# Editing a nanobody against a bacterial four helix bundle protein

The surface this nanobody covers is a patch of helices and adjoining loop on a bacterial four helix bundle protein, with both nonpolar and charged side chains. All structures and outcomes here come from computation, and none has been tested by experiment.

Target sequence: MQRDNLIRDKTFNFALMTIQLYKICRVQNEYVLSRQLLRSGTSIGANVQEALAGFSEKDFLYKMSVASKEASETQYWIELLCRSELVNFDAQP

Starting nanobody: QVQLVESGGGLVQAGGSLRLSCAVSGRTLLLLSMGWFRQAPGKEREFVAGIELFDDDTYVADSAKGRFTISRDNAKNSVYLQMDSLKPEDTALYYCAASFLLLGTIEEKLRRANYWGQGTQVTVSS

A model of the two together, with the target as the first chain:
Amino acid sequence: MQRDNLIRDKTFNFALMTIQLYKICRVQNEYVLSRQLLRSGTSIGANVQEALAGFSEKDFLYKMSVASKEASETQYWIELLCRSELVNFDAQP
Amino acid sequence: QVQLVESGGGLVQAGGSLRLSCAVSGRTLLLLSMGWFRQAPGKEREFVAGIELFDDDTYVADSAKGRFTISRDNAKNSVYLQMDSLKPEDTALYYCAASFLLLGTIEEKLRRANYWGQGTQVTVSS
């Protein structure tokens, strides 16, 4: 099964979305929360990539646990940006 | 603020098809997932299908697998539920949901969704 490849692709695509959210914030002069979001959101996939490169189950599980921690942090930043209304996230024509 | 407006419900004979639409407007760029629930009178709300907006990965509940397909059109800010081979037990009020939650299964995230539509009625006669 290529389940490891699927998680790599999914976290990479999420990282691309995180970059787009960062760009939206930046053009509206929001740099503080958006930088936190960018770091944590892109770190999810980075840690998954490291887990897949490892050669032991212990190393894999450790790196996946770090990815999970980064996902939790990312959820916090997304929720904060959503509820604070510091940035306009309306769809653009 | 996000608004969801469902359409496409109606009366159809068993074996027929319907396509539900959910138009989404407002602060949509933070949304991570969207999907459909249904609720028949006297029953709990049931997950039907969901889609992850960042990669278009889809999930369909076992009761609908093989018969229902979820999709979206970014240009129209809309999510669709194509319902084929409809059965009388599919009769319910169908709700669109949208979530900015990241963690959990698609069903868990959408059950706790931040935004819900008013619902569109689907009635399947035998």
């Amino acid at each position: 099964m290529q389940r490891d490849n699927l998680i790599r692709d999914k976290t990479f695509n999420f990282a691309l979305m995180t970059i787009q959210l960062y760009k939206i914030c930046r053009v509206q002069n929001e740099y503080v929360l958006s930088r936190q979001l960018l770091r944590s959101g892109t770190s999810i996939g980075a840690n998954v990539q490291e887990a897949l490169a490892g050669f032991s189950e212990k190393d894999f599980l450790y790196k996946m646990s770090v990815a999970s921690k980064e996902a939790s942090e990312t959820q916090y930043w997304i929720e904060l940006l959503c509820r604070s209304e510091l940035v306009n996230f309306d769809a653009q024509p | 603020q996000v608004q969801l407006v469902e359409s496409g419900g109606g009366l159809v004979q068993a074996g027929g098809s319907l396509r539900l639409s959910c138009a989404v407007s407002g602060r949509t760029l933070l949304l991570l997932s969207m999907g459909w629930f249904r609720q028949a009178p006297g029953k709990e709300r049931e997950f039907v299908a969901g889609i992850e907006l960042f990669d278009d990965d889809t999930y369909v509940a076992d009761s609908a697998k093989g018969r229902f397909t979820i999709s979206r059109d970014n240009a129209k800010n809309s999510v669709y539920l194509q319902m084929d081979s409809l059965k009388p037990e599919d009769t319910a009020l169908y709700y669109c949901a949208a979530s900015f939650l990241l963690l959990g299964t698609i069903e868990e995230k959408l059950r706790r969704a931040n935004y819900w539509g008013q619902g569109t009625q689907v009635t399947v006669s035998s």

Residues are numbered sequentially along each chain, without an antibody numbering scheme. Every edit is in the binder, mostly in its binding loops, the CDRs. Each mutant is compared with the parent, the best design so far.

## Mutant 1: leucine 102 to glutamine

What does a polar amide do here in CDR3?

Prediction: A large loss. Leu102 packs against the target's Phe14, Ala71, Thr74 and Gln75, and its backbone hydrogen-bonds to Gln75. The mutant has no reliable pose, suggesting that this site prefers a nonpolar side chain.

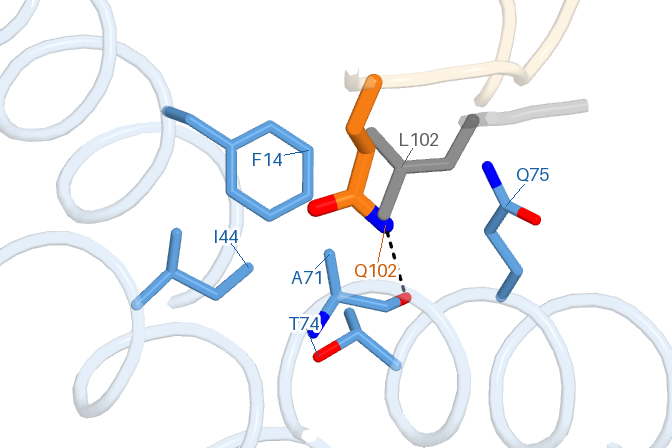
Leucine 102 to glutamine near target Phe14, Ala71 and Gln75, with the old side chain gray, the new one orange and target residues blue. Only one of the repeated predictions is pictured each time, with dashes for its possible hydrogen bonds; some don't hold up in repeat predictions, and the text doesn't count them.

## Mutant 2: arginine 27 to valine

How does a short, branched side chain fare in CDR1?

Prediction: It is expected to make a much weaker binder. Arg27 hydrogen-bonds to the backbone of target Cys82 and Val87 and rests against Glu85. Valine's side chain cannot make those bonds, which may be why no dependable pose emerges.

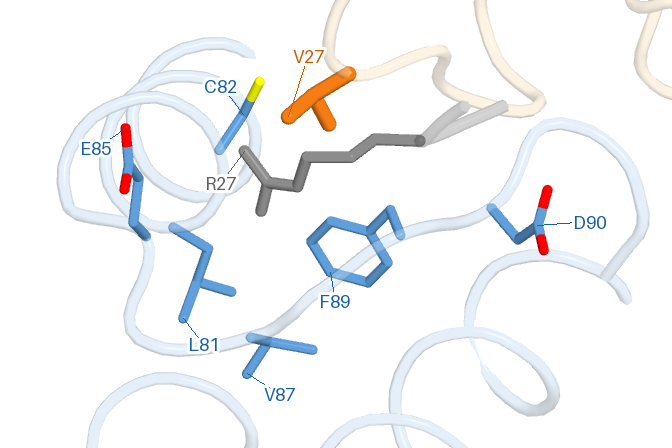
Arginine 27 to valine near target Cys82, Glu85 and Val87.

## Mutant 3: leucine 102 to glutamate

What about an acid at this CDR3 position?

Prediction: It is far inferior by the score, and its placement is uncertain. Burying a charge against the target's Phe14 and Ala71 is probably costly, in keeping with the glutamine result.

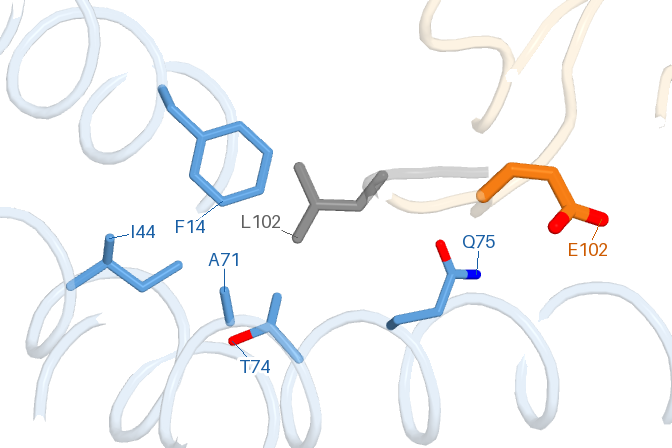
Leucine 102 to glutamate, laid onto the parent's pose, near target Phe14, Ala71 and Thr74.

## Mutant 4: glycine 26 to tyrosine

What follows from adding a ring early in CDR1?

Prediction: A large loss, with no trustworthy pose. Gly26 only grazes target Phe89, Asp90 and Ala91, so its contacts explain little. The loop may need glycine's flexibility or small size.

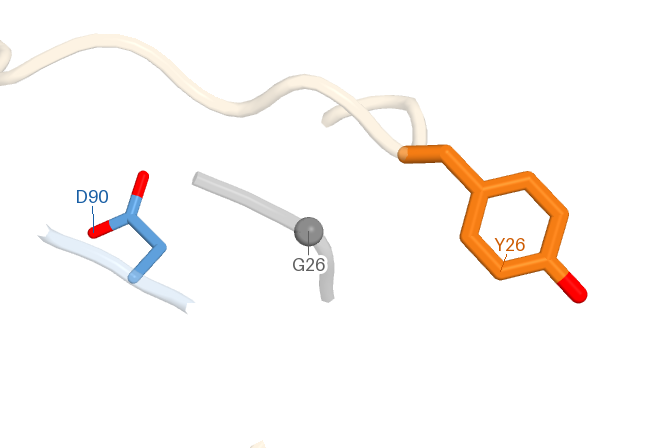
Glycine 26 to tyrosine near target Asp90.

## Mutant 5: leucine 101 to lysine

How does a positive charge fare in CDR3?

Prediction: This is expected to be a stronger binder, and it becomes the parent. Leu101 lies against target Gln75, whereas Lys101 forms a salt bridge with target Glu79. Pairing opposite charges apparently offers more here than leucine's packing.

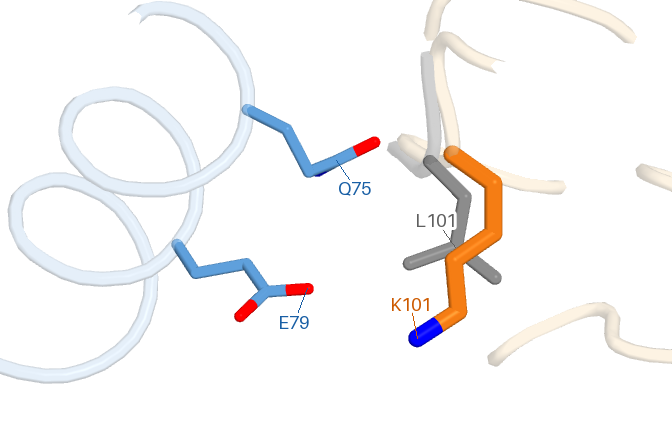
Leucine 101 to lysine near target Gln75 and Glu79.

## Mutant 6: threonine 28 to tyrosine

What does an aromatic side chain do at this CDR1 position?

Prediction: The mutant is far inferior by the score. Thr28 makes a backbone-to-backbone hydrogen bond with target Phe89. Tyrosine could in principle keep it, so the contacts do not explain why the pose becomes unreliable.

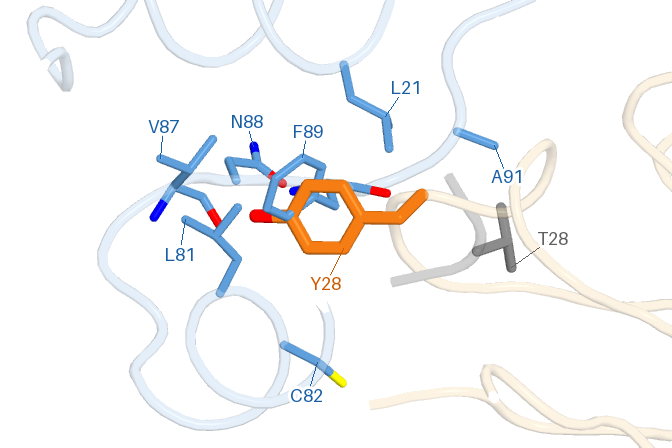
Threonine 28 to tyrosine, laid onto the parent's pose, near target Leu21, Val87 and Phe89.

## Mutant 7: leucine 30 to glutamate

How does an acid fare in the middle of CDR1?

Prediction: A much weaker binder is expected, and no convincing pose is found. Leu30 nestles among the target's Leu21, Cys82 and Phe89. A carboxylate there would likely shed its water without gaining a charged partner.

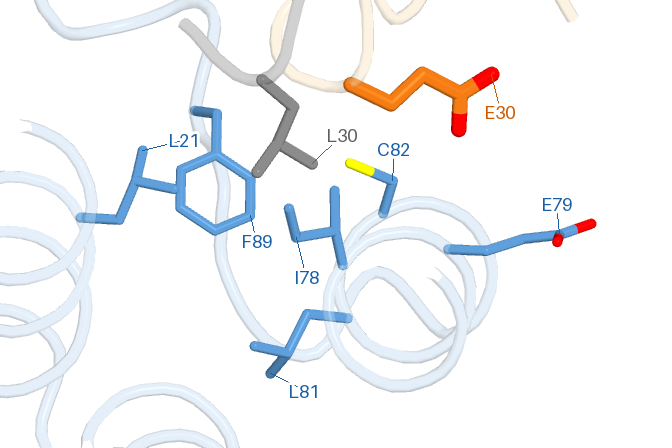
Leucine 30 to glutamate near target Leu21, Cys82 and Phe89.

## Mutant 8: leucine 29 to arginine

What does a charge do one position earlier?

Prediction: The mutant is about level with the parent, which stays. Like leucine, Arg29 packs against target Ile24, Phe89, Asp90 and Ala91 and keeps the backbone bond to Phe89. Its long stem seems to substitute for leucine, while an added hydrogen bond to the Asp90 backbone brings no clear benefit.

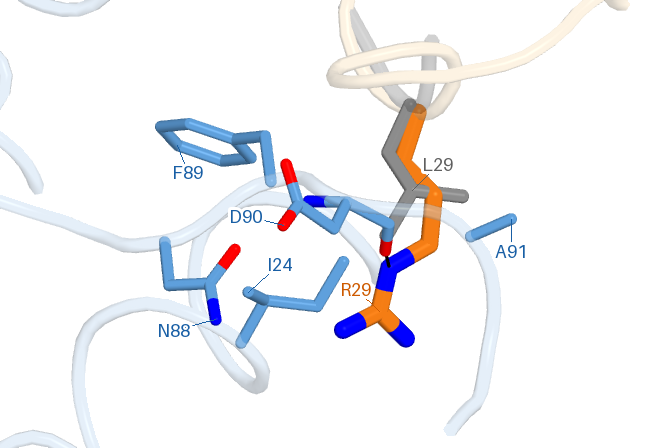
Leucine 29 to arginine near target Ile24, Phe89 and Asp90.

## Mutant 9: arginine 27 to histidine, leucine 30 to isoleucine, tyrosine 59 to glutamine, leucine 102 to tyrosine

What happens when all three CDRs change?

Prediction: The mutant is inferior by the score. His27 trades arginine's bonds to the backbone of target Leu81, Cys82 and Val87 for a bond to Phe89. Ile30 adds target Ile78, Tyr102 reaches target Ile44 but leaves Thr74, and position 59 loses only a faint contact. The binder's Phe54 also slips off target Phe14 and Met17. No single edit can be blamed.

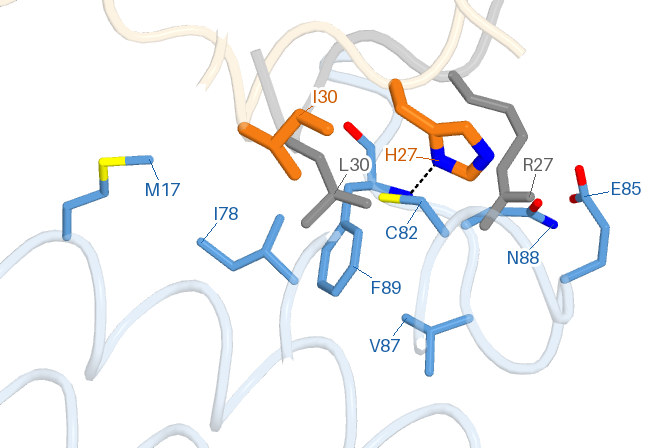
Arginine 27 to histidine and leucine 30 to isoleucine near target Ile78, Cys82 and Phe89.

## Mutant 10: leucine 29 to isoleucine, leucine 30 to isoleucine, phenylalanine 100 to arginine, leucine 102 to phenylalanine

How do these CDR1 and CDR3 edits combine?

Prediction: They give a loss. Ile29 touches target Cys82 but gives up the backbone bond to Phe89, and the binder's Arg27 loses its bonds to the target backbone. Ile30 adds target Ile78 and Gln92, while Phe102 exchanges target Thr74 and Gln75 packing for Ile44. Arg100 pairs with target Glu79 but approaches the like-charged Arg83. The disturbed CDR1 is a plausible cause, though nothing isolates it.

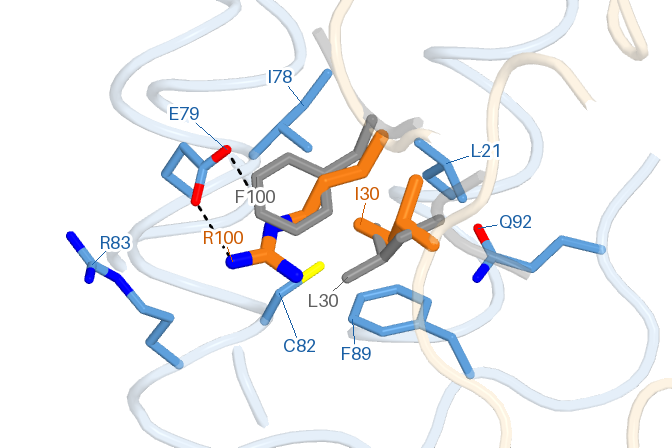
Leucine 30 to isoleucine and phenylalanine 100 to arginine near target Ile78, Glu79 and Arg83.

## Mutant 11: phenylalanine 100 to arginine

What does this CDR3 edit do alone?

Prediction: It is superior by the score and is carried forward. Arg100 retains phenylalanine's packing on target Ile78 and Cys82 and its backbone bond to Gln75. It also takes over the Glu79 salt bridge from the binder's Lys101. Combining packing with charge pairing may explain the gain, and the previous loss probably involves the accompanying edits.

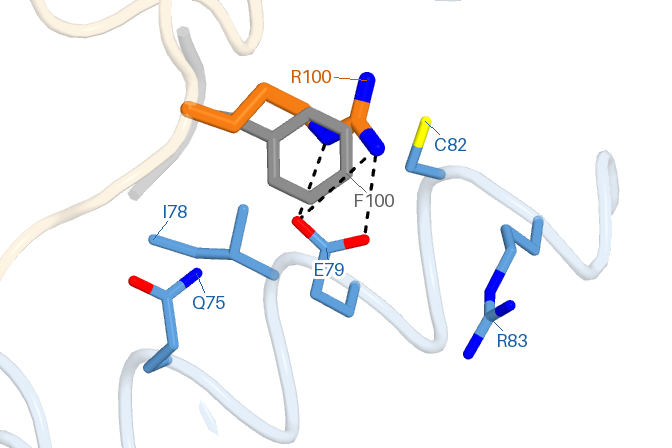
Phenylalanine 100 to arginine near target Ile78, Glu79 and Cys82.

## Mutant 12: arginine 27 to serine, leucine 29 to valine, leucine 102 to threonine, tyrosine 115 to glutamine

What comes of smaller side chains in CDR1 and CDR3?

Prediction: The result is expected to be a far weaker binder. Ser27 bonds to target Asp90 instead of Cys82 and Val87. Val29 still touches target Phe89, but both it and the binder's Thr28 lose their backbone bonds there. Thr102 bonds to the backbone of target Ala71 and leaves Thr74, and Gln115 loses a marginal touch on target Cys82. The broken backbone pairing may matter most, but the effects cannot be separated.

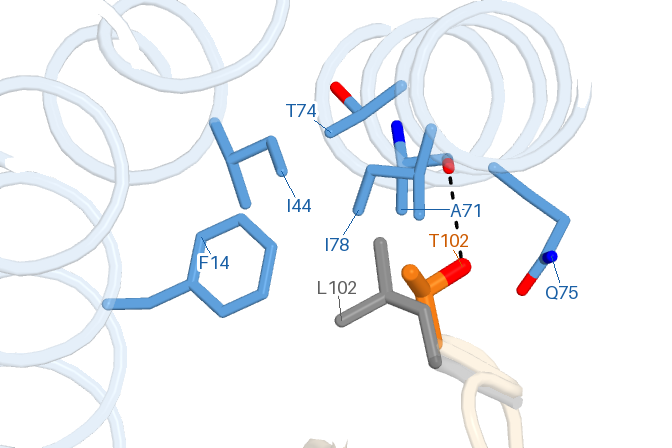
Leucine 102 to threonine near target Phe14, Ala71 and Gln75.

## Mutant 13: arginine 27 to leucine, threonine 28 to tyrosine, leucine 30 to isoleucine, arginine 100 to isoleucine

How does a more hydrophobic CDR1 and CDR3 fare?

Prediction: This is a gain, and the new parent carries all four edits. Leu27 gives up arginine's hydrogen bonds and packs on target Cys82 and Phe89. Tyr28 keeps the backbone bond to Phe89, and Ile30 adds target Ile78. Ile100 packs on target Ile78, Glu79 and Cys82, while the binder's Lys101 regains its salt bridge to Glu79.

A better nonpolar fit may be responsible, though the credit belongs to the set. Tyr28 alone gave a large predicted loss, so its effect seems to depend on its neighbors. Arg27's bonds, too, appear dispensable in this setting.

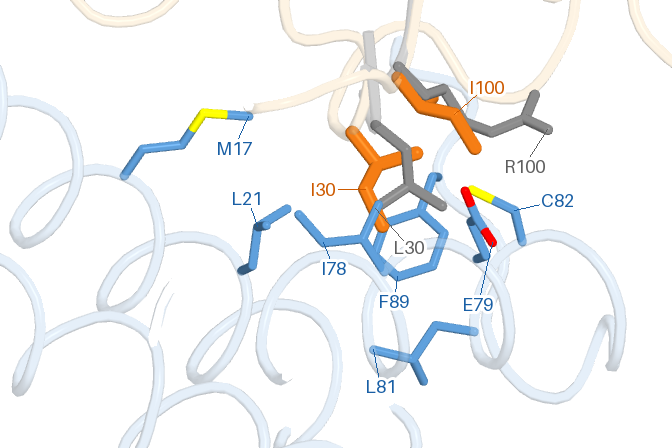
Leucine 30 to isoleucine and arginine 100 to isoleucine near target Leu21, Ile78 and Cys82.

## Mutant 14: leucine 29 to phenylalanine

What does a ring do at this CDR1 position?

Prediction: It brings a large loss. Leu29 packs on target Ile24, Phe89 and Ala91, but Phe29 makes no lasting contact. The binder's Tyr28 moves onto target Leu21 and Ile24, and the backbone bonds to Phe89 vanish. Perhaps the rigid ring cannot fit where flexible leucine and arginine do.

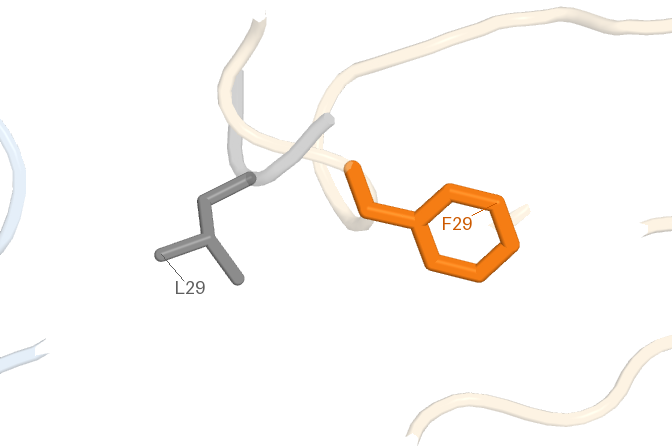
Leucine 29 to phenylalanine, with the old binder laid onto the new pose and no target residue near enough to draw.

## Mutant 15: leucine 27 to alanine, tyrosine 28 to phenylalanine, phenylalanine 54 to aspartate, leucine 102 to phenylalanine

What results from this set, spread across the three CDRs?

Prediction: It is far inferior by the score. The pose shifts, Ala27 loses packing on target Cys82 and Phe89, and binder residues 28 and 29 lose their backbone bonds to Phe89. Asp54 pairs with target Lys10 but abandons Asn13, Phe14 and Met17, while Phe102 moves from target Ala71 toward Lys10 and Thr11. The new salt bridge apparently cannot offset the combined disruption.

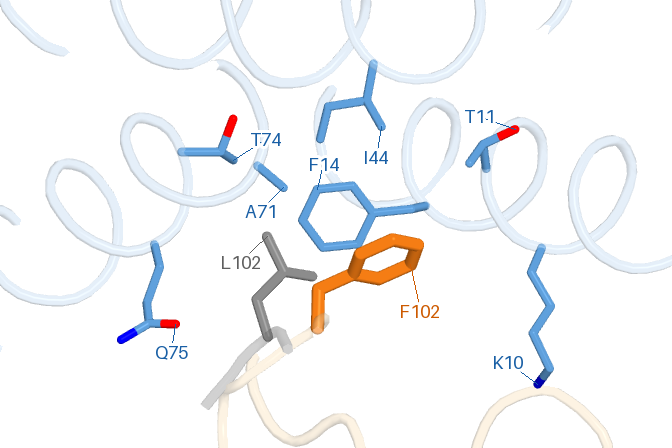
Leucine 102 to phenylalanine near target Lys10, Phe14 and Ala71.

## Mutant 16: leucine 27 to arginine, tyrosine 28 to serine, lysine 101 to leucine, leucine 103 to phenylalanine

What happens when two starting residues return alongside two new ones?

Prediction: A weaker binder is expected. Arg27 pairs with target Glu85 but leaves Cys82, and Ser28 keeps the backbone bond to Phe89. Phe103 adds target Ser72, while the binder's Leu102 leaves Ala71. Leu101 forfeits the salt bridge to target Glu79, a likely contributor given mutant 5, though it is not isolated here.

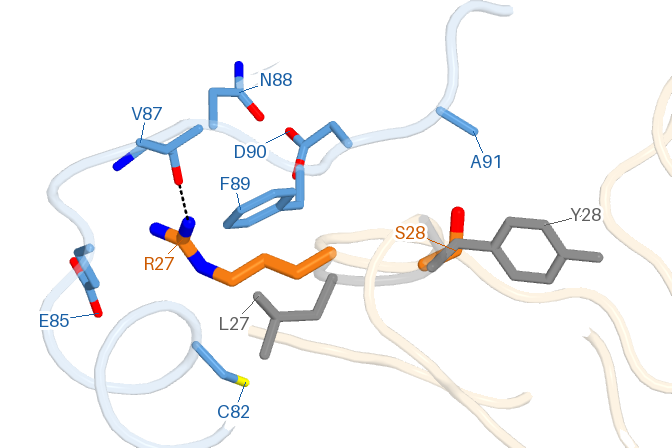
Leucine 27 to arginine and tyrosine 28 to serine near target Cys82, Glu85 and Phe89.

## The resulting design

The best design is mutant 13, which differs from the start by Leu27, Tyr28, Ile30, Ile100 and Lys101. It is far superior to the start by the score, and its interface is predicted with confidence.

Final nanobody: QVQLVESGGGLVQAGGSLRLSCAVSGLYLILLSMGWFRQAPGKEREFVAGIELFDDDTYVADSAKGRFTISRDNAKNSVYLQMDSLKPEDTALYYCAASIKLLGTIEEKLRRANYWGQGTQVTVSS

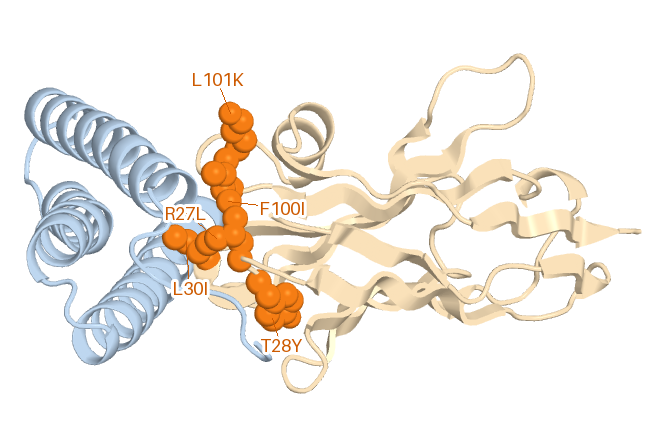
The whole final complex, with the target pale blue, the binder pale orange and side chains that differ from the start as orange spheres.

## What this target wants from a binder

The predictions favor nonpolar packing bordered by salt bridges. In CDR1, the binder's Leu27 and Ile30 together cover target Leu21, Ile78, Cys82 and Phe89, while positions 28 and 29 pair with the Phe89 backbone. Position 26 favors glycine over tyrosine, and position 29 accepts leucine or arginine.

In CDR3, the predictions favor leucine at 102 against target Phe14 and Ala71, a side chain at 100 that packs on target Ile78 and Cys82, and a positive charge, such as Lys101, facing target Glu79. The binder's Leu32 and Phe54 cover target Phe14 and Met17, and its Glu52, Asp55 and Asp57 pair with target Lys10, although none of these is tested alone.

The predictions disfavor glutamate at binder positions 30 and 102, glutamine at 102, phenylalanine at 29 and valine at 27. Above all, they disfavor edits that pull CDR1 off the target's Phe89 backbone, even when new contacts appear elsewhere.